The surface covered by this binder joins one face of a target helix to neighbouring strands and loops, mixing hydrophobic side chains with asparagines, lysines and a glutamate. It belongs to a DUF4440 domain-containing protein from the Bacteroidota/Chlorobiota group.

Target sequence: MRQLSTIILLTVISQIKSYSQSHKQMEQAIRETVIKIEQAAAERNNNLLNSLLHEDYRVIANRFKGSNEVTIISKGNYLVMMKNGKIGGTKYSIEFNQINITSHTAIVDLTYKSESEPDMHKYLVLIQNEENSWEVISDIPLVLE

Starting minibinder, 63 residues: PPMTRQEVVEEYLREKAREAKEAGSEGERERIVREAVGLLAALQRFFGDDTEEDLELFRRLLE

Computed backbone of the complex, before any changes:
Amino acid sequence: MRQLSTIILLTVISQIKSYSQSHKQMEQAIRETVIKIEQAAAERNNNLLNSLLHEDYRVIANRFKGSNEVTIISKGNYLVMMKNGKIGGTKYSIEFNQINITSHTAIVDLTYKSESEPDMHKYLVLIQNEENSWEVISDIPLVLE
Amino acid sequence: PPMTRQEVVEEYLREKAREAKEAGSEGERERIVREAVGLLAALQRFFGDDTEEDLELFRRLLE
């Protein structure tokens, strides 16, 4: 019985350390996923993109590139535009402006920066799947005024 | 040798037309058609592509 209280205390200490490390690990995993997506897009690596994007991934662009409309680009269409060379191929550095995590959902406010192309400010929405990997489910380009 | 940009779009449209013809419901066929037209609209809207021939090809493939 005296050994039971020691085991309970050590278990509680382990759990506290696990929760603290879990949050740091989640943020790091999200950063790594975003970095991999940028790299895959720069290389037009559609196989890697396909694994990092949720099957229901959408680009949601409101009044983007002079349009007066909302445009929604499916995952399949995004990958076709990547394959046909209309998007991707530019290497960006990533400025992480803010990362907000709520349970199994995250939103990342970021700016892609390039010397050769205009900056791209956008939100990424990520979800944690049943295997605890992070996938991007939405890309929301922000029109700067 | 890598496919040209136009060959990529045409291969995609042929595949989508085949999927639409094989769809198990009218709702699924409509979804597939809207997705394919959505690509052409995005190409025209964001990049200024002339998609009239692609749209006509897709219509013929669906017939």

None of these binders has been made or assayed, so every structure and outcome is a prediction. Each candidate mutates the reference, meaning the best binder so far, and replaces it only by improving on it.

Problem: Could you say whether arginine 5 to tyrosine, glutamate 28 to arginine and threonine 51 to asparagine together favour binding?

Solution: No, they are predicted to be very unfavourable, leaving no reliable binding arrangement. Of the original residues, only Arg5 steadily touches the target, hydrogen bonding to its backbone at Asn84 and Gly85, but no mutation is isolated.

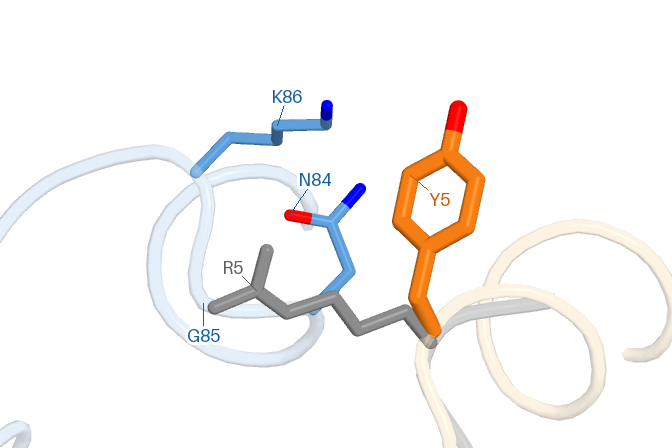
Arginine 5 to tyrosine, with the old side chain gray, the new one orange, and target Asn84, Gly85 and Lys86 blue. These views use one predicted model apiece and draw its polar contacts as dashes; the text follows the consensus of the predictions, so the two can differ.

Problem: Is it true, as a colleague thinks, that tyrosine 12 to isoleucine weakens binding?

Solution: Yes, predicted binding is far poorer, and the binder's placement becomes uncertain. Tyr12, in the binder's first helix, hydrogen bonds to target Asn77 and rests against Val80. Isoleucine lacks both the hydroxyl and the reach, which probably explains the loss.

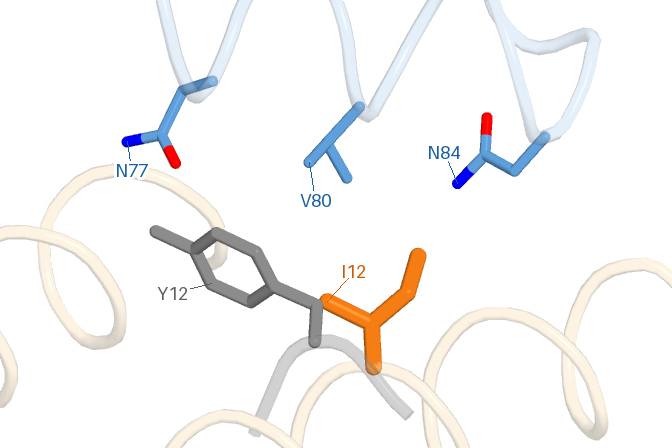
Tyrosine 12 to isoleucine, beside target Asn77, Val80 and Asn84.

Problem: Consider arginine 5 to tyrosine, valine 8 to isoleucine and arginine 45 to isoleucine. Do they raise, lower or preserve binding?

Solution: They lower predicted binding sharply, and no convincing complex forms. Besides altering Arg5, they disturb Val8, which lies against target Lys83 and Asn84, and Arg45, which bonds to target Glu69 and Thr71. Their effects cannot be separated.

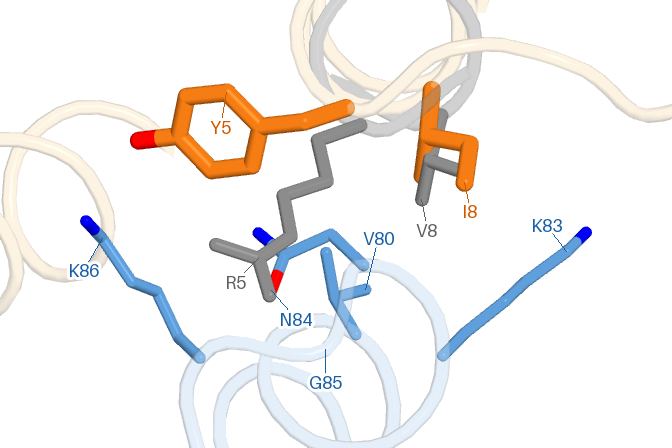
Arginine 5 to tyrosine and valine 8 to isoleucine, near target Lys83, Asn84 and Lys86.

Problem: Do leucine 39 to arginine, leucine 43 to arginine and phenylalanine 46 to methionine improve recognition of the target?

Solution: No, modelled recognition worsens greatly, with no dependable placement. In the reference, these second-helix residues cover a largely hydrophobic target patch including Phe64, Ile73, Val80 and Met81. Burying arginine charges there is plausibly costly, although the methionine may contribute.

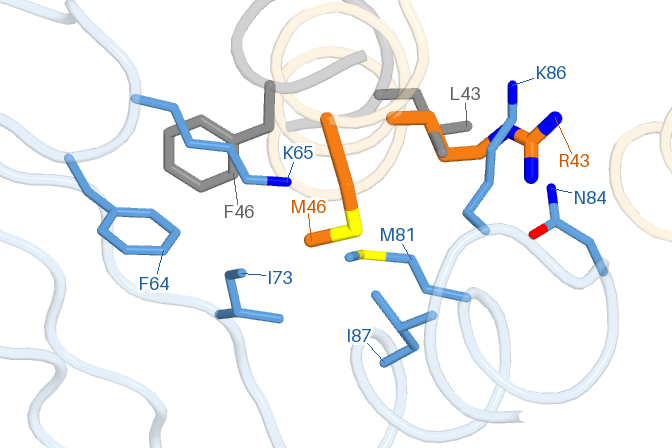
Phenylalanine 46 to methionine and leucine 43 to arginine, overlaid on the reference pose near target Phe64, Met81 and Lys86.

Problem: If the mutation glutamate 35 to serine were made, would binding suffer?

Solution: Yes, binding is expected to suffer. This second-helix position keeps its backbone hydrogen bond to target Asn77 and loses its side-chain bond to Ser74, though that does not establish the lost bond as the cause.

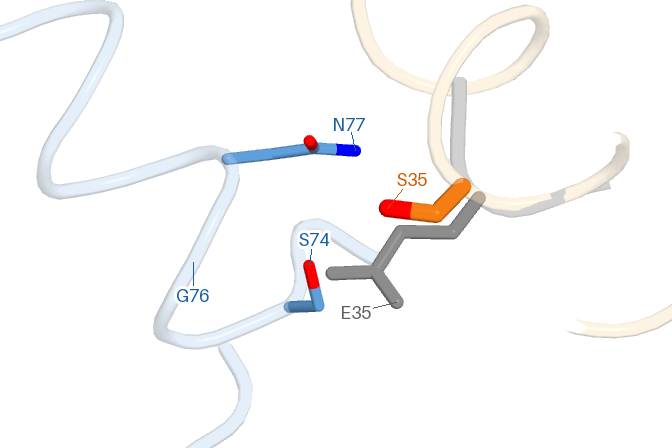
Glutamate 35 to serine, beside target Ser74, Gly76 and Asn77.

Problem: Does the phenylalanine 46 to leucine candidate hold the target more tightly?

Solution: Seemingly yes: predicted binding improves, and this becomes the reference. Phe46 touches target Phe64, Lys65, Thr71 and Ile73, whereas Leu46 keeps only Thr71, and binder Arg45 loses its hydrogen bond to that threonine. These shrinking contacts do not explain the gain.

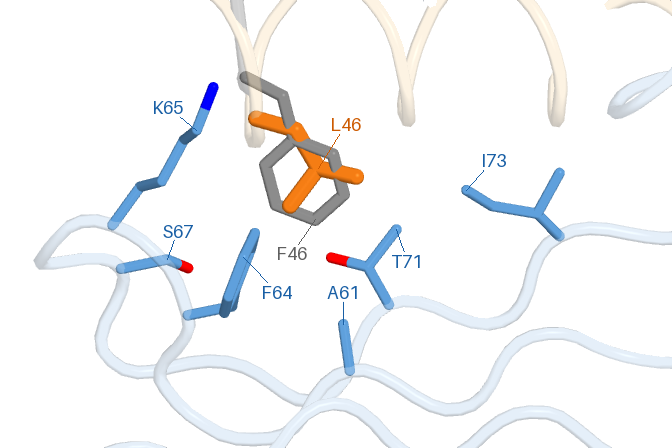
Phenylalanine 46 to leucine, among target Phe64, Lys65, Thr71 and Ile73.

Problem: Could you say whether leucine 39 to valine is a favourable change?

Solution: No, it is computed to be highly unfavourable, and the binder finds no clear position. Leu39 nestles against Asn77, Val80 and Met81 on the target helix. Valine is also hydrophobic, but probably too short, and its branching near the backbone suits helices less well.

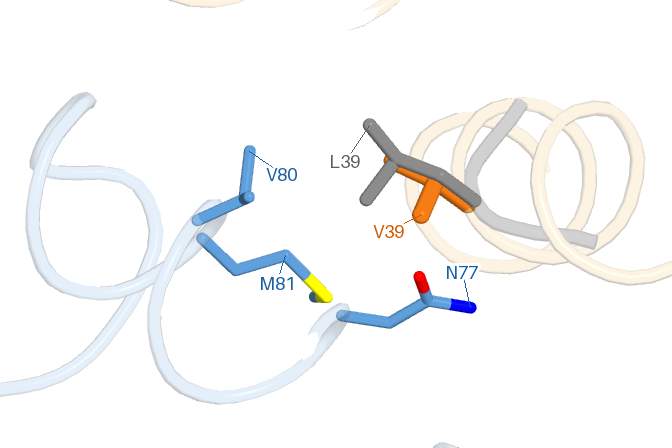
Leucine 39 to valine, facing target Asn77, Val80 and Met81.

Problem: A colleague expects weaker binding from valine 8 to threonine, tyrosine 12 to lysine and leucine 46 to tyrosine. Do you agree?

Solution: Yes, predicted binding is much weaker, without a trustworthy complex. Losing Tyr12's contacts with target Asn77 and Val80 may suffice, given the isoleucine result. Added polarity at binder position 8, or a bulky ring beside target Thr71, could also hurt.

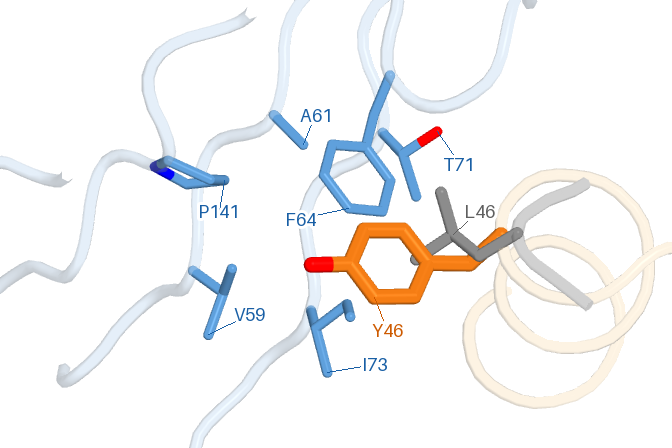
Leucine 46 to tyrosine, near target Phe64, Thr71 and Ile73.

Problem: Consider glycine 38 to aspartate. Does it raise, lower or preserve binding?

Solution: It raises predicted binding, so Asp38 joins Leu46 in the reference. Both glycine and aspartate merely graze target Asn77, so contacts offer no explanation. Replacing a flexible glycine may steady the binder's second helix.

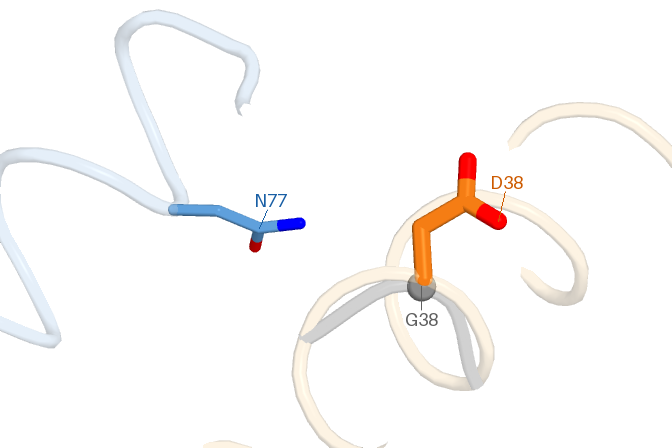
Glycine 38 to aspartate, beside target Asn77.

Problem: Do arginine 5 to histidine, alanine 42 to arginine and arginine 45 to proline confer improved recognition?

Solution: No, computed recognition deteriorates badly, leaving the complex unresolved. In the reference, Arg5 bonds to target Asn84, Ala42 sits against target Ile73, and Arg45 pairs with target Glu69. Crowding at position 42 and a helix-breaking proline are both plausible culprits.

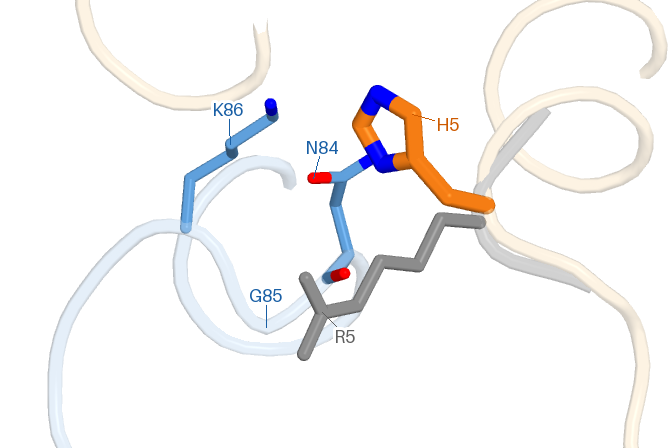
Arginine 5 to histidine, overlaid on the reference pose near target Asn84, Gly85 and Lys86.

Problem: With arginine 5 to lysine, glutamate 11 to methionine and phenylalanine 47 to isoleucine, would binding suffer?

Solution: Yes, predicted binding declines. Lys5 touches target Gly85 instead of hydrogen bonding to Asn84. Target Lys83 loses its salt bridge with binder Glu11 and its contact with Val8. Ile47 keeps target Met81 and Lys86 but misses Ile87. A new contact between binder Ala42 and target Met81 apparently cannot compensate.

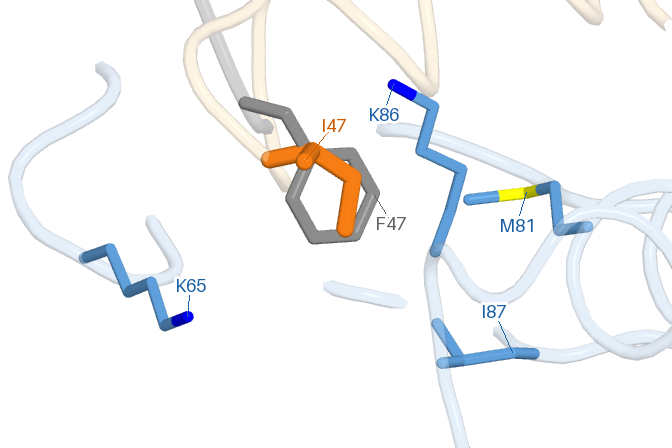
Phenylalanine 47 to isoleucine, near target Met81, Lys86 and Ile87.

Problem: Does proline 1 to serine tighten the binder's hold?

Solution: Seemingly not; the modelled grip stays similar, and the reference stands. Neither residue at the binder's tip steadily touches the target, and binder Arg5 loses a backbone hydrogen bond to target Asn84 without evident cost.

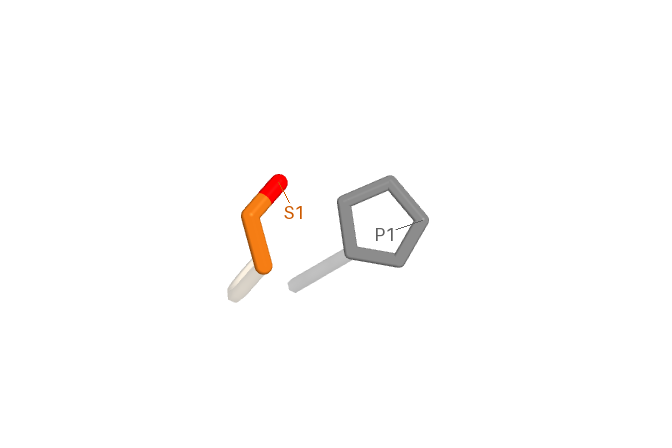
Proline 1 to serine, with no target residue close enough to draw.

Problem: Could you say whether arginine 5 to glutamate, alanine 36 to proline and leucine 39 to phenylalanine are favourable together?

Solution: Yes, the prediction is favourable, and all three enter the reference. Glu5 gives up hydrogen bonds to target Asn84 but forms a salt bridge with Lys86, replacing a like charge with an opposite one. Phe39 meets target Asn77, Val80 and Met81 as leucine does, perhaps filling the space better. Pro36 makes no lasting contact, and binder Phe47 loses touch with target Met81. No mutation can be credited alone.

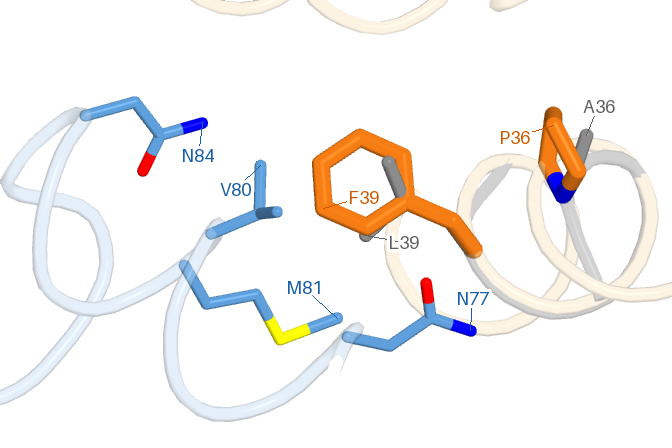
Leucine 39 to phenylalanine and alanine 36 to proline, with target Asn77, Val80 and Met81.

Problem: Is a colleague justified in thinking that phenylalanine 39 to valine weakens binding?

Solution: Yes, predicted binding falls steeply, and no reliable arrangement remains. Valine has now failed in place of both leucine and phenylalanine, suggesting that target Val80 and Met81 need a hydrophobic partner with more reach.

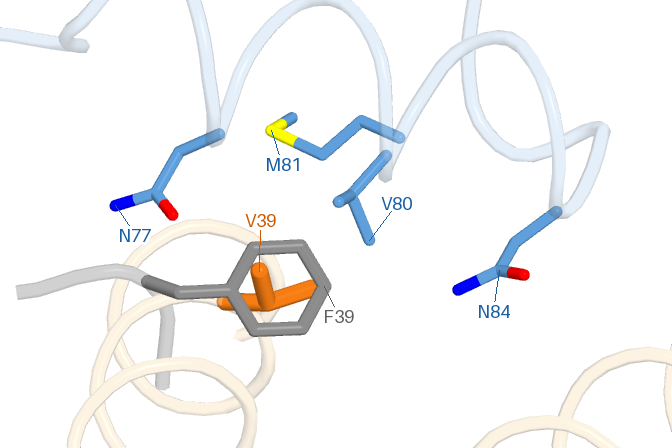
Phenylalanine 39 to valine, facing target Asn77, Val80 and Met81.

Problem: Consider glutamate 35 to alanine. Is binding raised, lowered or preserved?

Solution: Predicted binding is preserved, and the reference is unchanged. Like serine, alanine keeps the backbone bond to target Asn77 and loses the bond to Ser74, which therefore looks dispensable. Alanine's stronger helix preference, or binder Leu46's new contact with target Ile73, may explain the difference, though the references also differ.

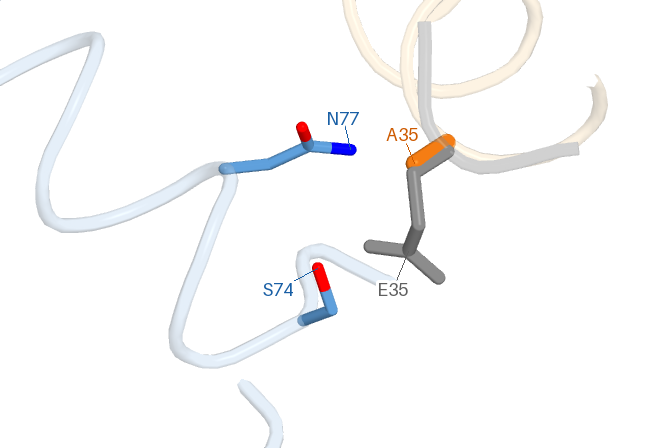
Glutamate 35 to alanine, beside target Ser74 and Asn77.

Problem: Does arginine 45 to serine confer improved recognition?

Solution: No; modelled recognition is essentially unaffected, and Arg45 stays. Serine exchanges the salt bridge with target Glu69 for hydrogen bonds to Ser67 and Thr71, apparently an even trade.

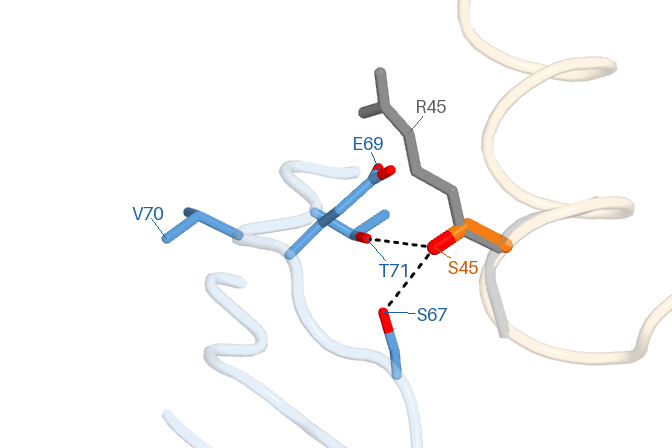
Arginine 45 to serine, near target Ser67, Glu69 and Thr71.

Problem: Would binding suffer with glutamate 5 to glutamine, phenylalanine 47 to tryptophan and aspartate 49 to threonine?

Solution: No, it is expected to hold steady, so the reference remains. Binder positions 5 and 49 lose their salt bridges to target Lys86, while the larger Trp47 adds contacts with target Met81 and Ile87, and binder Leu43 leaves Met81. Broader packing may offset the lost charge pairing.

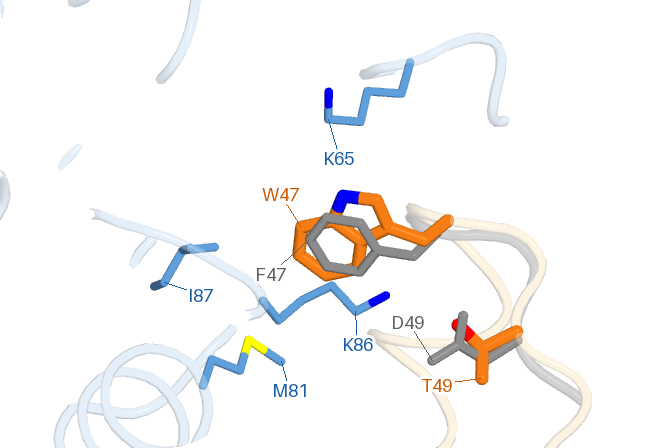
Phenylalanine 47 to tryptophan and aspartate 49 to threonine, near target Met81, Lys86 and Ile87.

The best design, predicted to bind far better than the start, carries arginine 5 to glutamate, alanine 36 to proline, glycine 38 to aspartate, leucine 39 to phenylalanine and phenylalanine 46 to leucine.

Final sequence: PPMTEQEVVEEYLREKAREAKEAGSEGERERIVREPVDFLAALQRLFGDDTEEDLELFRRLLE

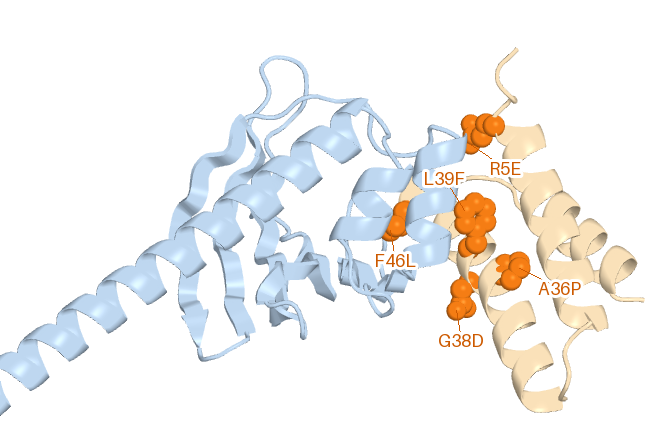
The final complex, with the target pale blue, the binder pale orange and the mutated side chains as orange spheres.

The predictions favour a binder that grips the target helix at Asn77, Val80 and Met81, using tyrosine at position 12 and a large hydrophobic residue, phenylalanine or leucine, at 39. They also prefer leucine over phenylalanine at 46 and aspartate over glycine at 38.

Around this core, binder Val8, Leu43 and Phe47 supply packing, while acidic residues at 5, 11 and 49 complement target Lys83 and Lys86, although the Lys86 bridges appear replaceable. Binder position 35 accepts alanine, and 45 accepts serine. The predictions argue against valine at 39, isoleucine at 12 and serine at 35 and, less certainly, against arginines facing the hydrophobic patch or proline at 45.